User: How does this minibinder sit on its target, an ANTAR domain-containing protein from Streptomyces?

Target: MTVDGTVRRLSHQKTDPSLMQEDDCQRVIAALQQEVAQMKEALVSHAVVDQAIGVVVTFGGVRPQTGWDVLKEVSQHTNTKLREVAEYLVRWPHCLWLPPDIRHTLDAALVRRDALLVLPAQASSQPPSRTASPAAFQEPECCA

Starting design: SLSEEELKKRPGRVNLFHYFIYKAYVEKKPYPEVYEELAKEFGYKSAEEVYKEMLEFIEEFRKLLRKN

In silico complex, binder last:
Amino acid sequence: MTVDGTVRRLSHQKTDPSLMQEDDCQRVIAALQQEVAQMKEALVSHAVVDQAIGVVVTFGGVRPQTGWDVLKEVSQHTNTKLREVAEYLVRWPHCLWLPPDIRHTLDAALVRRDALLVLPAQASSQPPSRTASPAAFQEPECCA
Amino acid sequence: SLSEEELKKRPGRVNLFHYFIYKAYVEKKPYPEVYEELAKEFGYKSAEEVYKEMLEFIEEFRKLLRKN
Repeated sequence: MTVDGTVRRLSHQKTDPSLMQEDDCQRVIAALQQEVAQMKEALVSHAVVDQAIGVVVTFGGVRPQTGWDVLKEVSQHTNTKLREVAEYLVRWPHCLWLPPDIRHTLDAALVRRDALLVLPAQASSQPPSRTASPAAFQEPECCA
Repeated sequence: SLSEEELKKRPGRVNLFHYFIYKAYVEKKPYPEVYEELAKEFGYKSAEEVYKEMLEFIEEFRKLLRKN
């Protein structure tokens, strides 16, 4: 007997309602597992963008809310997918290299926004969200 | 001073920076909490020591940005 209720003897033999419910539950579980896997993949993609925002904020000296705007500007002006730009930026501190068009556009975007106004990696009560404005602009330059 | 075992526990500055970025920007933790966690995880004397290491790394890299 299969998971029983697989619908096999029911005519008169009725599918067992509990077995039909069990099969339905297993199908729902599989669908939910697939949805969870798809959500995890989307979270990984967003994680790269979030890390790139952090790199821009910390090395560019811009406010946390501005890091997202800079990332978008670079993507748009270089005709490069946002995630691809983000991947370059996350690797940048390790490999010390950016594609020249990305680097040039990044520098221009930072200059326009008074880069270095906010010291990177200052102790702060709140990190920025990926897309939201930070609660405060002027953070202490020294947290000790 | 730190023993050799304690020094081997600590990441290099680039890796410390990426751990900081992940906790602060992916996990969305406040910076003070991130510094405390990194200090405990890697055996720094305090969150302030982690912060000092991060500042020195960031300033060195920003100097490279200005020269390129």

Reply: All structures and outcomes here are computed predictions, plausible but untested. On binder helix 1, V14, F17 and H18 gather around target P93 and H94, while I21, Y25 and V26 follow the target helix carrying A47, Q51 and G54. Binder K28 forms a salt bridge with target D50. Helix 3 covers target F59, setting its own F61 among target F59, W92, P93 and L96.

User: What happens with binder edits Y31L, Y51H, F57H and N68Y?

Reply: F57 rests on target F59, Y31 and N68 graze the target, and Y51 has no lasting contact. The modelled interface deteriorates sharply, leaving no reliable placement. Replacing three aromatics may disturb the binder's own packing.

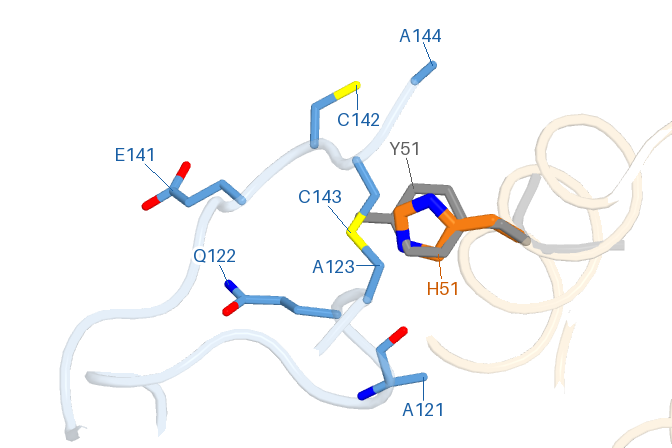
Y51H, old side chain gray and new orange, with target A121, Q122 and C142 in blue. These views use one predicted model apiece and draw its polar contacts as dashes; only those that persist from model to model count as bonds in the text.

User: And V26L with F61V?

Reply: V26 touches target A47 and Q51, and F61 fills the patch around target W92. This candidate is far less likely to bind, by the model. It finds no dependable pose, perhaps because valine cannot span that patch.

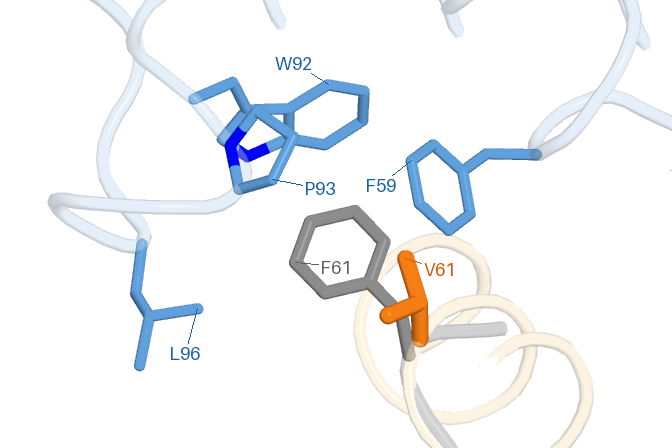
F61V with target F59, W92, P93 and L96.

User: What about Y31R and F61L?

Reply: Y31 only brushes target P128, whereas F61 occupies that hydrophobic patch. Again the modelled interface deteriorates badly. No clear pose emerges, suggesting that leucine cannot replace the ring, although Y31R may contribute.

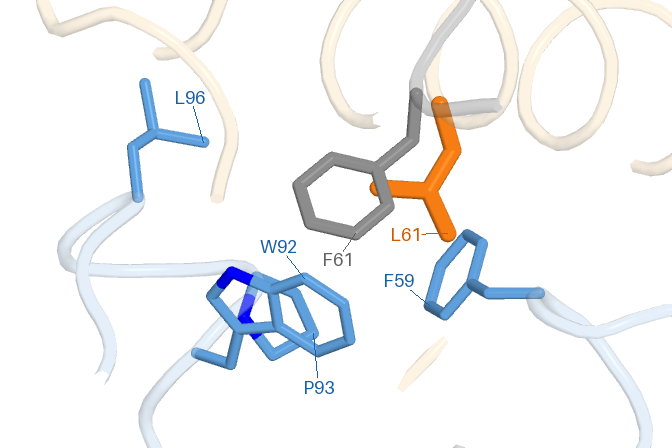
F61L beside target F59, W92, P93 and L96.

User: How do K28I and R62M fare?

Reply: K28 pairs with target D50, and R62 lies against target F59 and P120. Predicted binding becomes much less likely, with no settled placement. Both edits remove positive charge, and losing the salt bridge plausibly matters.

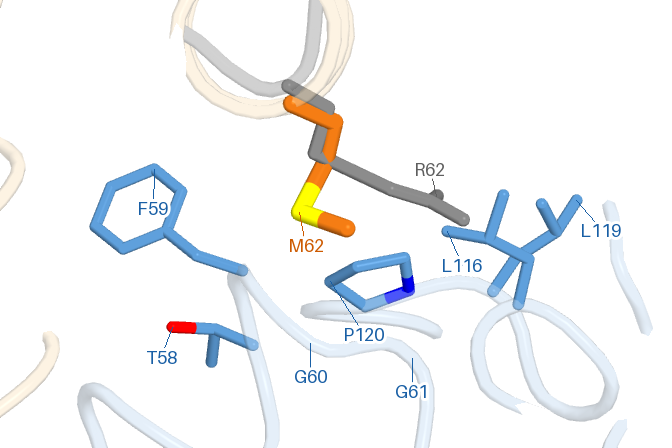
R62M near target T58, F59 and P120.

User: Suppose the edits are I21T and K28R?

Reply: I21 covers target Q51 and G54, near K28's salt bridge. The modelled interface deteriorates. In a shifted pose, R28 keeps the bridge and reaches target F137, while T21 hydrogen-bonds to target Q51. These gains may not repay the loss of isoleucine's nonpolar bulk.

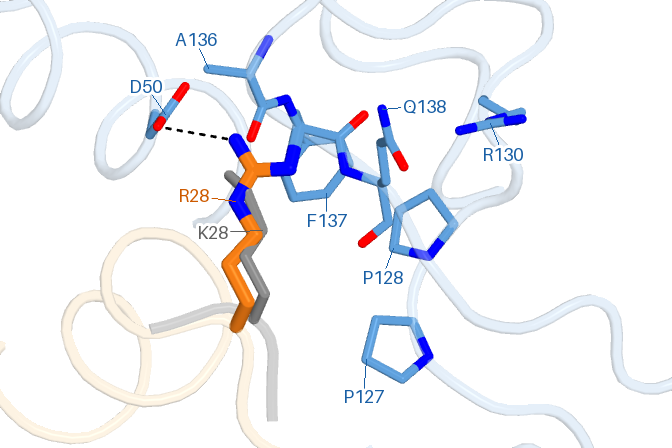
K28R with target D50 and F137.

User: What do F17Y, I21Q, K28V and R62L do together?

Reply: F17 touches target V55, T58, F59 and P93; the others meet target G54, D50 and F59, respectively. By the model, binding is far less likely. No trustworthy pose remains, and the four edits cannot be separated.

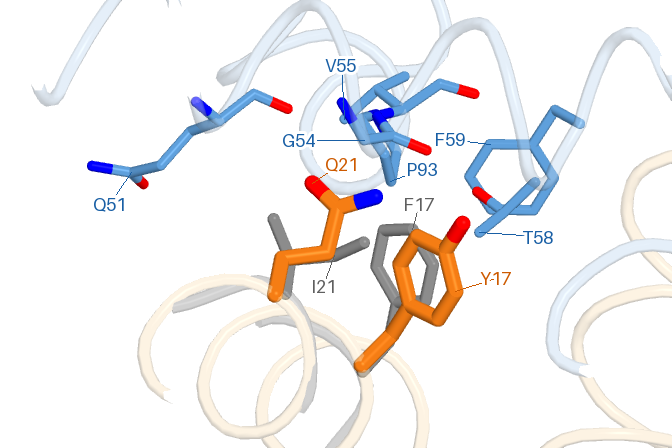
F17Y and I21Q with target Q51, G54, T58 and P93.

User: And I21L with Y31D?

Reply: I21 sits on target Q51 and G54, and Y31 skims target P128. The modelled interface deteriorates greatly. L21 keeps the same partners, but the binder shifts, losing contacts such as its F57 with target F59. Leucine's different shape, or aspartate unsettling helix 2, could be responsible.

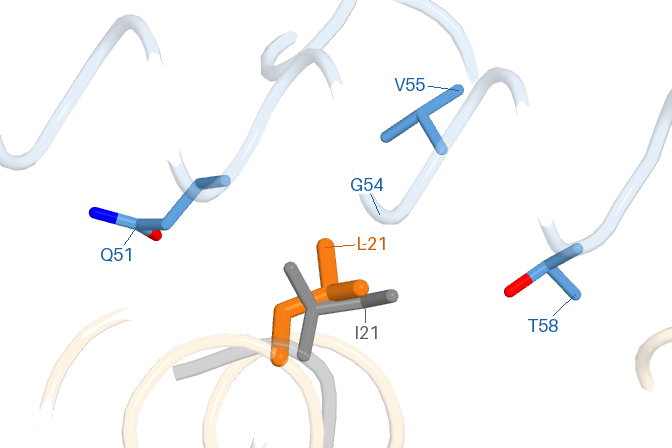
I21L against target Q51, G54 and V55.

User: What follows from Y25I, K28Q, Y35F and I58V?

Reply: Y25 meets target G54, K28 target D50, and I58 target T58 and F59; Y35 has no stable partner. This candidate is much less likely to bind, by the model, and lacks a definite pose. Smaller side chains and a missing charge probably weaken several contacts together.

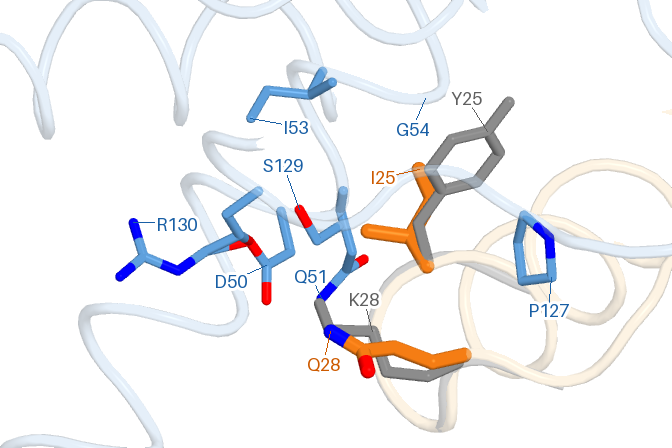
Y25I and K28Q near target D50, I53 and G54.

User: How about R10Y and Y25F?

Reply: R10 makes no lasting contact, and Y25 touches target G54. The modelled interface improves, and both edits enter the running best. Y10 hydrogen-bonds to the target P93 backbone, and F25 spreads across target I53, G54 and V57, although the shifted pose sheds some other contacts. Dropping the hydroxyl may let F25 settle over the flat surface glycine leaves, but either edit could explain the gain.

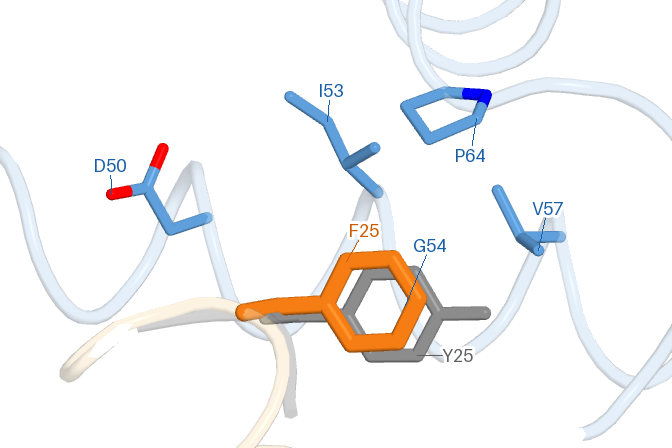
Y25F with target I53, G54 and V57.

User: From there, what about V14N and R66A?

Reply: V14 leans on target P93 and H94, and R66 on target A121. Against the running best, predicted binding is far less likely. N14 hydrogen-bonds to both of valine's partners, but the pose moves, A66 loses contact, and binder H18 loses its bond to the target V90 backbone. Nonpolar packing may be worth more here than added hydrogen bonds.

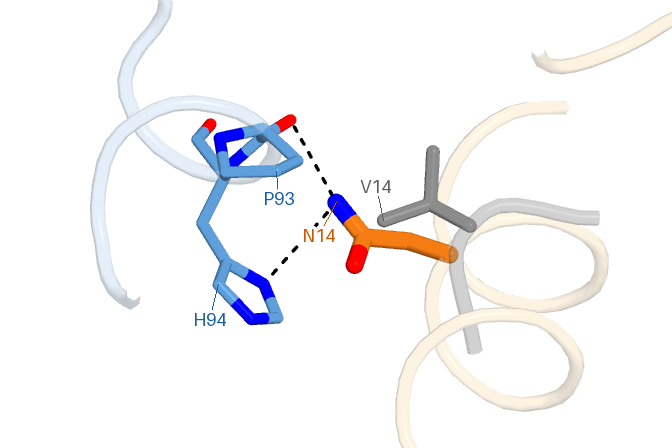
V14N beside target P93 and H94.

User: And F17Y, E59Y, L65V and K67Q?

Reply: F17 lies among target V55, T58, F59 and P93, and L65 touches target W92; E59 and K67 lack steady partners. This candidate is more likely to bind, by the model, and becomes the running best with all four edits. Y17 hydrogen-bonds to target T58. V65 nestles against target F59, W92 and L96, with a backbone hydrogen bond to target R103. As the pose shifts, binder R62 also bonds to the target T58 backbone. The edits at 17 and 65 seem the likeliest contributors, though neither is isolated.

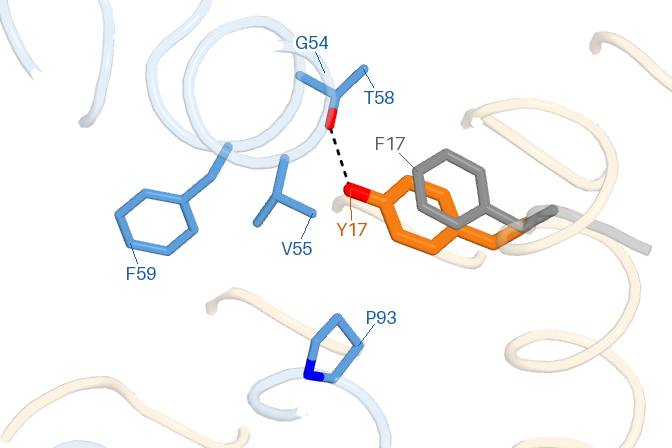
F17Y among target V55, T58, F59 and P93.

User: What comes of F20N, V26T, R62Y and V65A?

Reply: F20 grazes target T58, V26 meets target A47 and Q51, R62 bonds to the target backbone, and V65 sits by target W92. The modelled interface deteriorates severely, with no convincing pose. Reduced hydrophobic surface and the loss of arginine's hydrogen bonds are plausible causes.

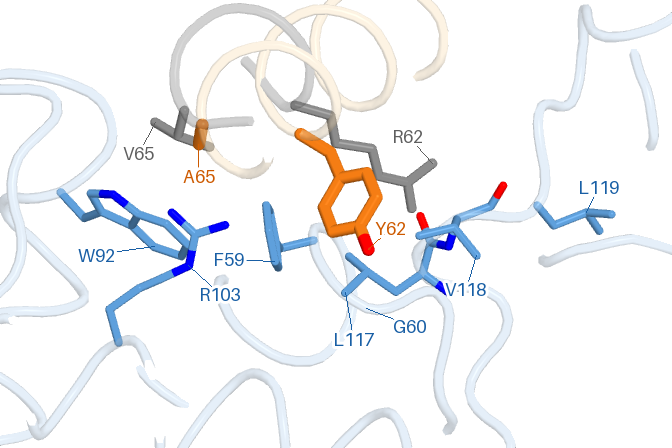
R62Y and V65A with target F59, W92 and R103.

User: How do Y17N, F25R, P32K and E48M compare?

Reply: Y17 bonds to target T58 and F25 covers target I53, G54 and V57, while P32 and E48 make no sustained contact. Binding is much less likely, by the model. Placement becomes uncertain, probably because two packing rings disappear and a charge faces a nonpolar surface.

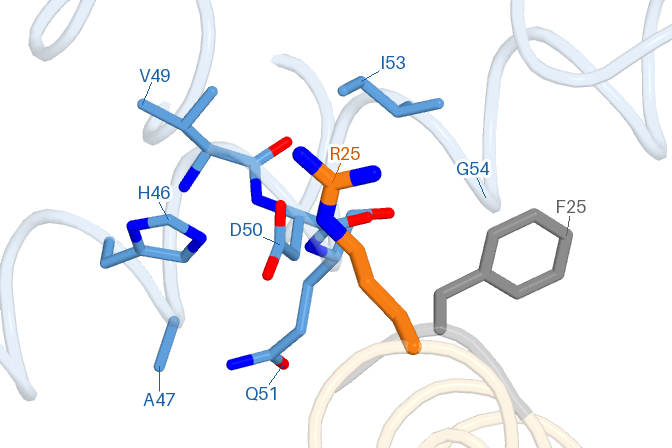
F25R near target D50, I53 and G54.

User: What about Y51F with F61Q?

Reply: Y51 brushes target T131, P134 and Q138, and F61 contacts target F59, W92, P93 and L96. The modelled interface deteriorates markedly. In a different pose, Q61 hydrogen-bonds to target R103 but gives up target P93 and L96. An amide seems a poor substitute for the ring.

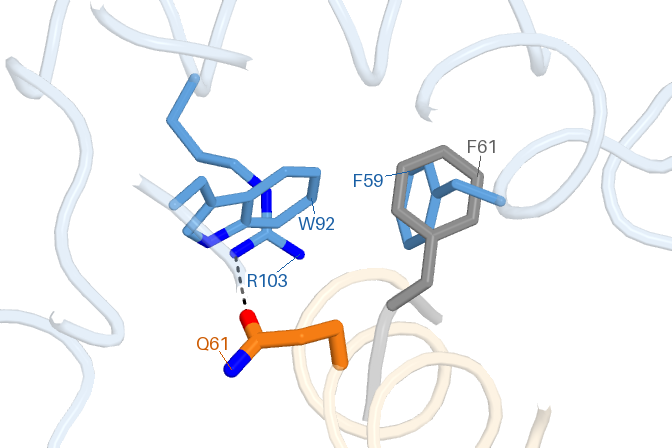
F61Q with target F59, W92 and R103.

User: And Y10I, E48N, Y59W and F61Y?

Reply: Y10 and F61 both engage target P93 and L96; binder E48 and Y59 have no regular partners. The model makes this candidate far less likely to bind, without a reliable pose. Isoleucine cannot make tyrosine's side-chain hydrogen bond, and a hydroxyl at 61 may be costly to bury.

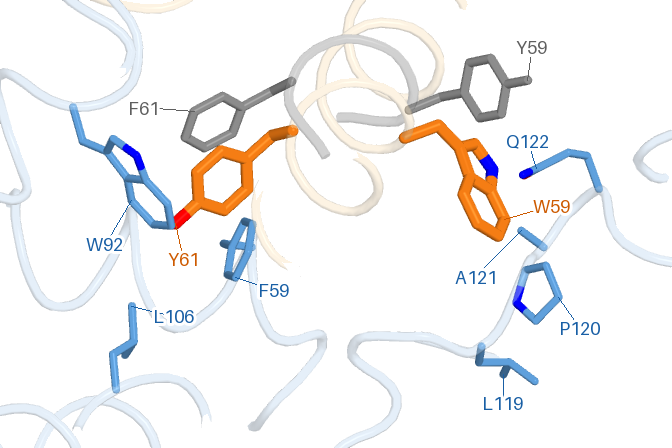
F61Y and Y59W near target F59, W92 and L119.

User: What happens with Y17Q and R62Q?

Reply: Y17 contacts target V55, T58 and P93, and R62 bonds to the backbone of target T58 and F59. The modelled interface deteriorates. Q17 still hydrogen-bonds to target T58 but loses the ring's packing. Q62 reaches target L119 yet keeps only the bond to target F59. Hydrogen bonding alone appears insufficient at 17, though both edits may cost something.

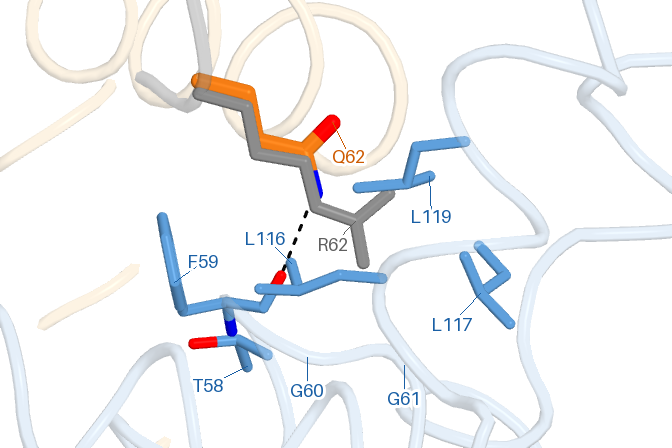
R62Q beside target T58, F59 and L119.

User: Which design is best overall, and what does this target want?

Reply: The best carries R10Y, F17Y, Y25F, E59Y, L65V and K67Q, and is far more likely to bind than the start, by the model.

Its sequence: SLSEEELKKYPGRVNLYHYFIYKAFVEKKPYPEVYEELAKEFGYKSAEEVYKEMLEFIYEFRKLVRQN

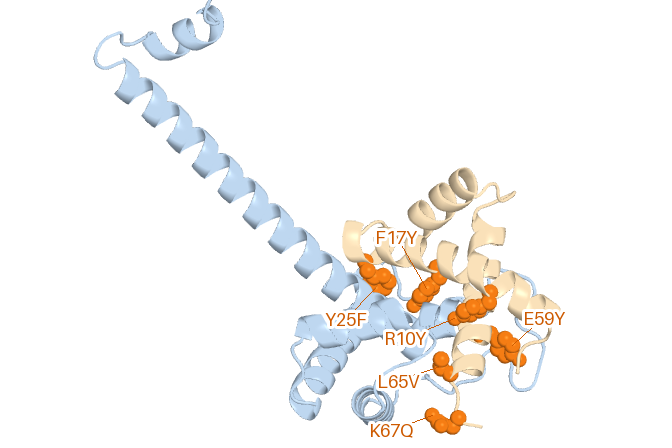
The final complex, target pale blue and binder pale orange, with side chains that differ from the start as orange spheres.

The predictions favor hydrophobic packing edged with polar contacts, though every candidate combines edits, so individual preferences are inferred. On binder helix 1, they favor tyrosines at 10 and 17 to bond with the target P93 backbone and T58, and valine at 14 against target P93 and H94. Nonpolar I21, F25 and V26 suit the target helix from A47 to V57, with binder K28 answering target D50.

On helix 3, they favor phenylalanine at 61 and valine at 65 against target F59, W92 and L96, and arginine at 62 to bond with the target backbone. They argue against shrinking F61 or making it polar, putting polar side chains at 14, 21 or 25, and removing the ring at 17 or the charges at 28 and 62.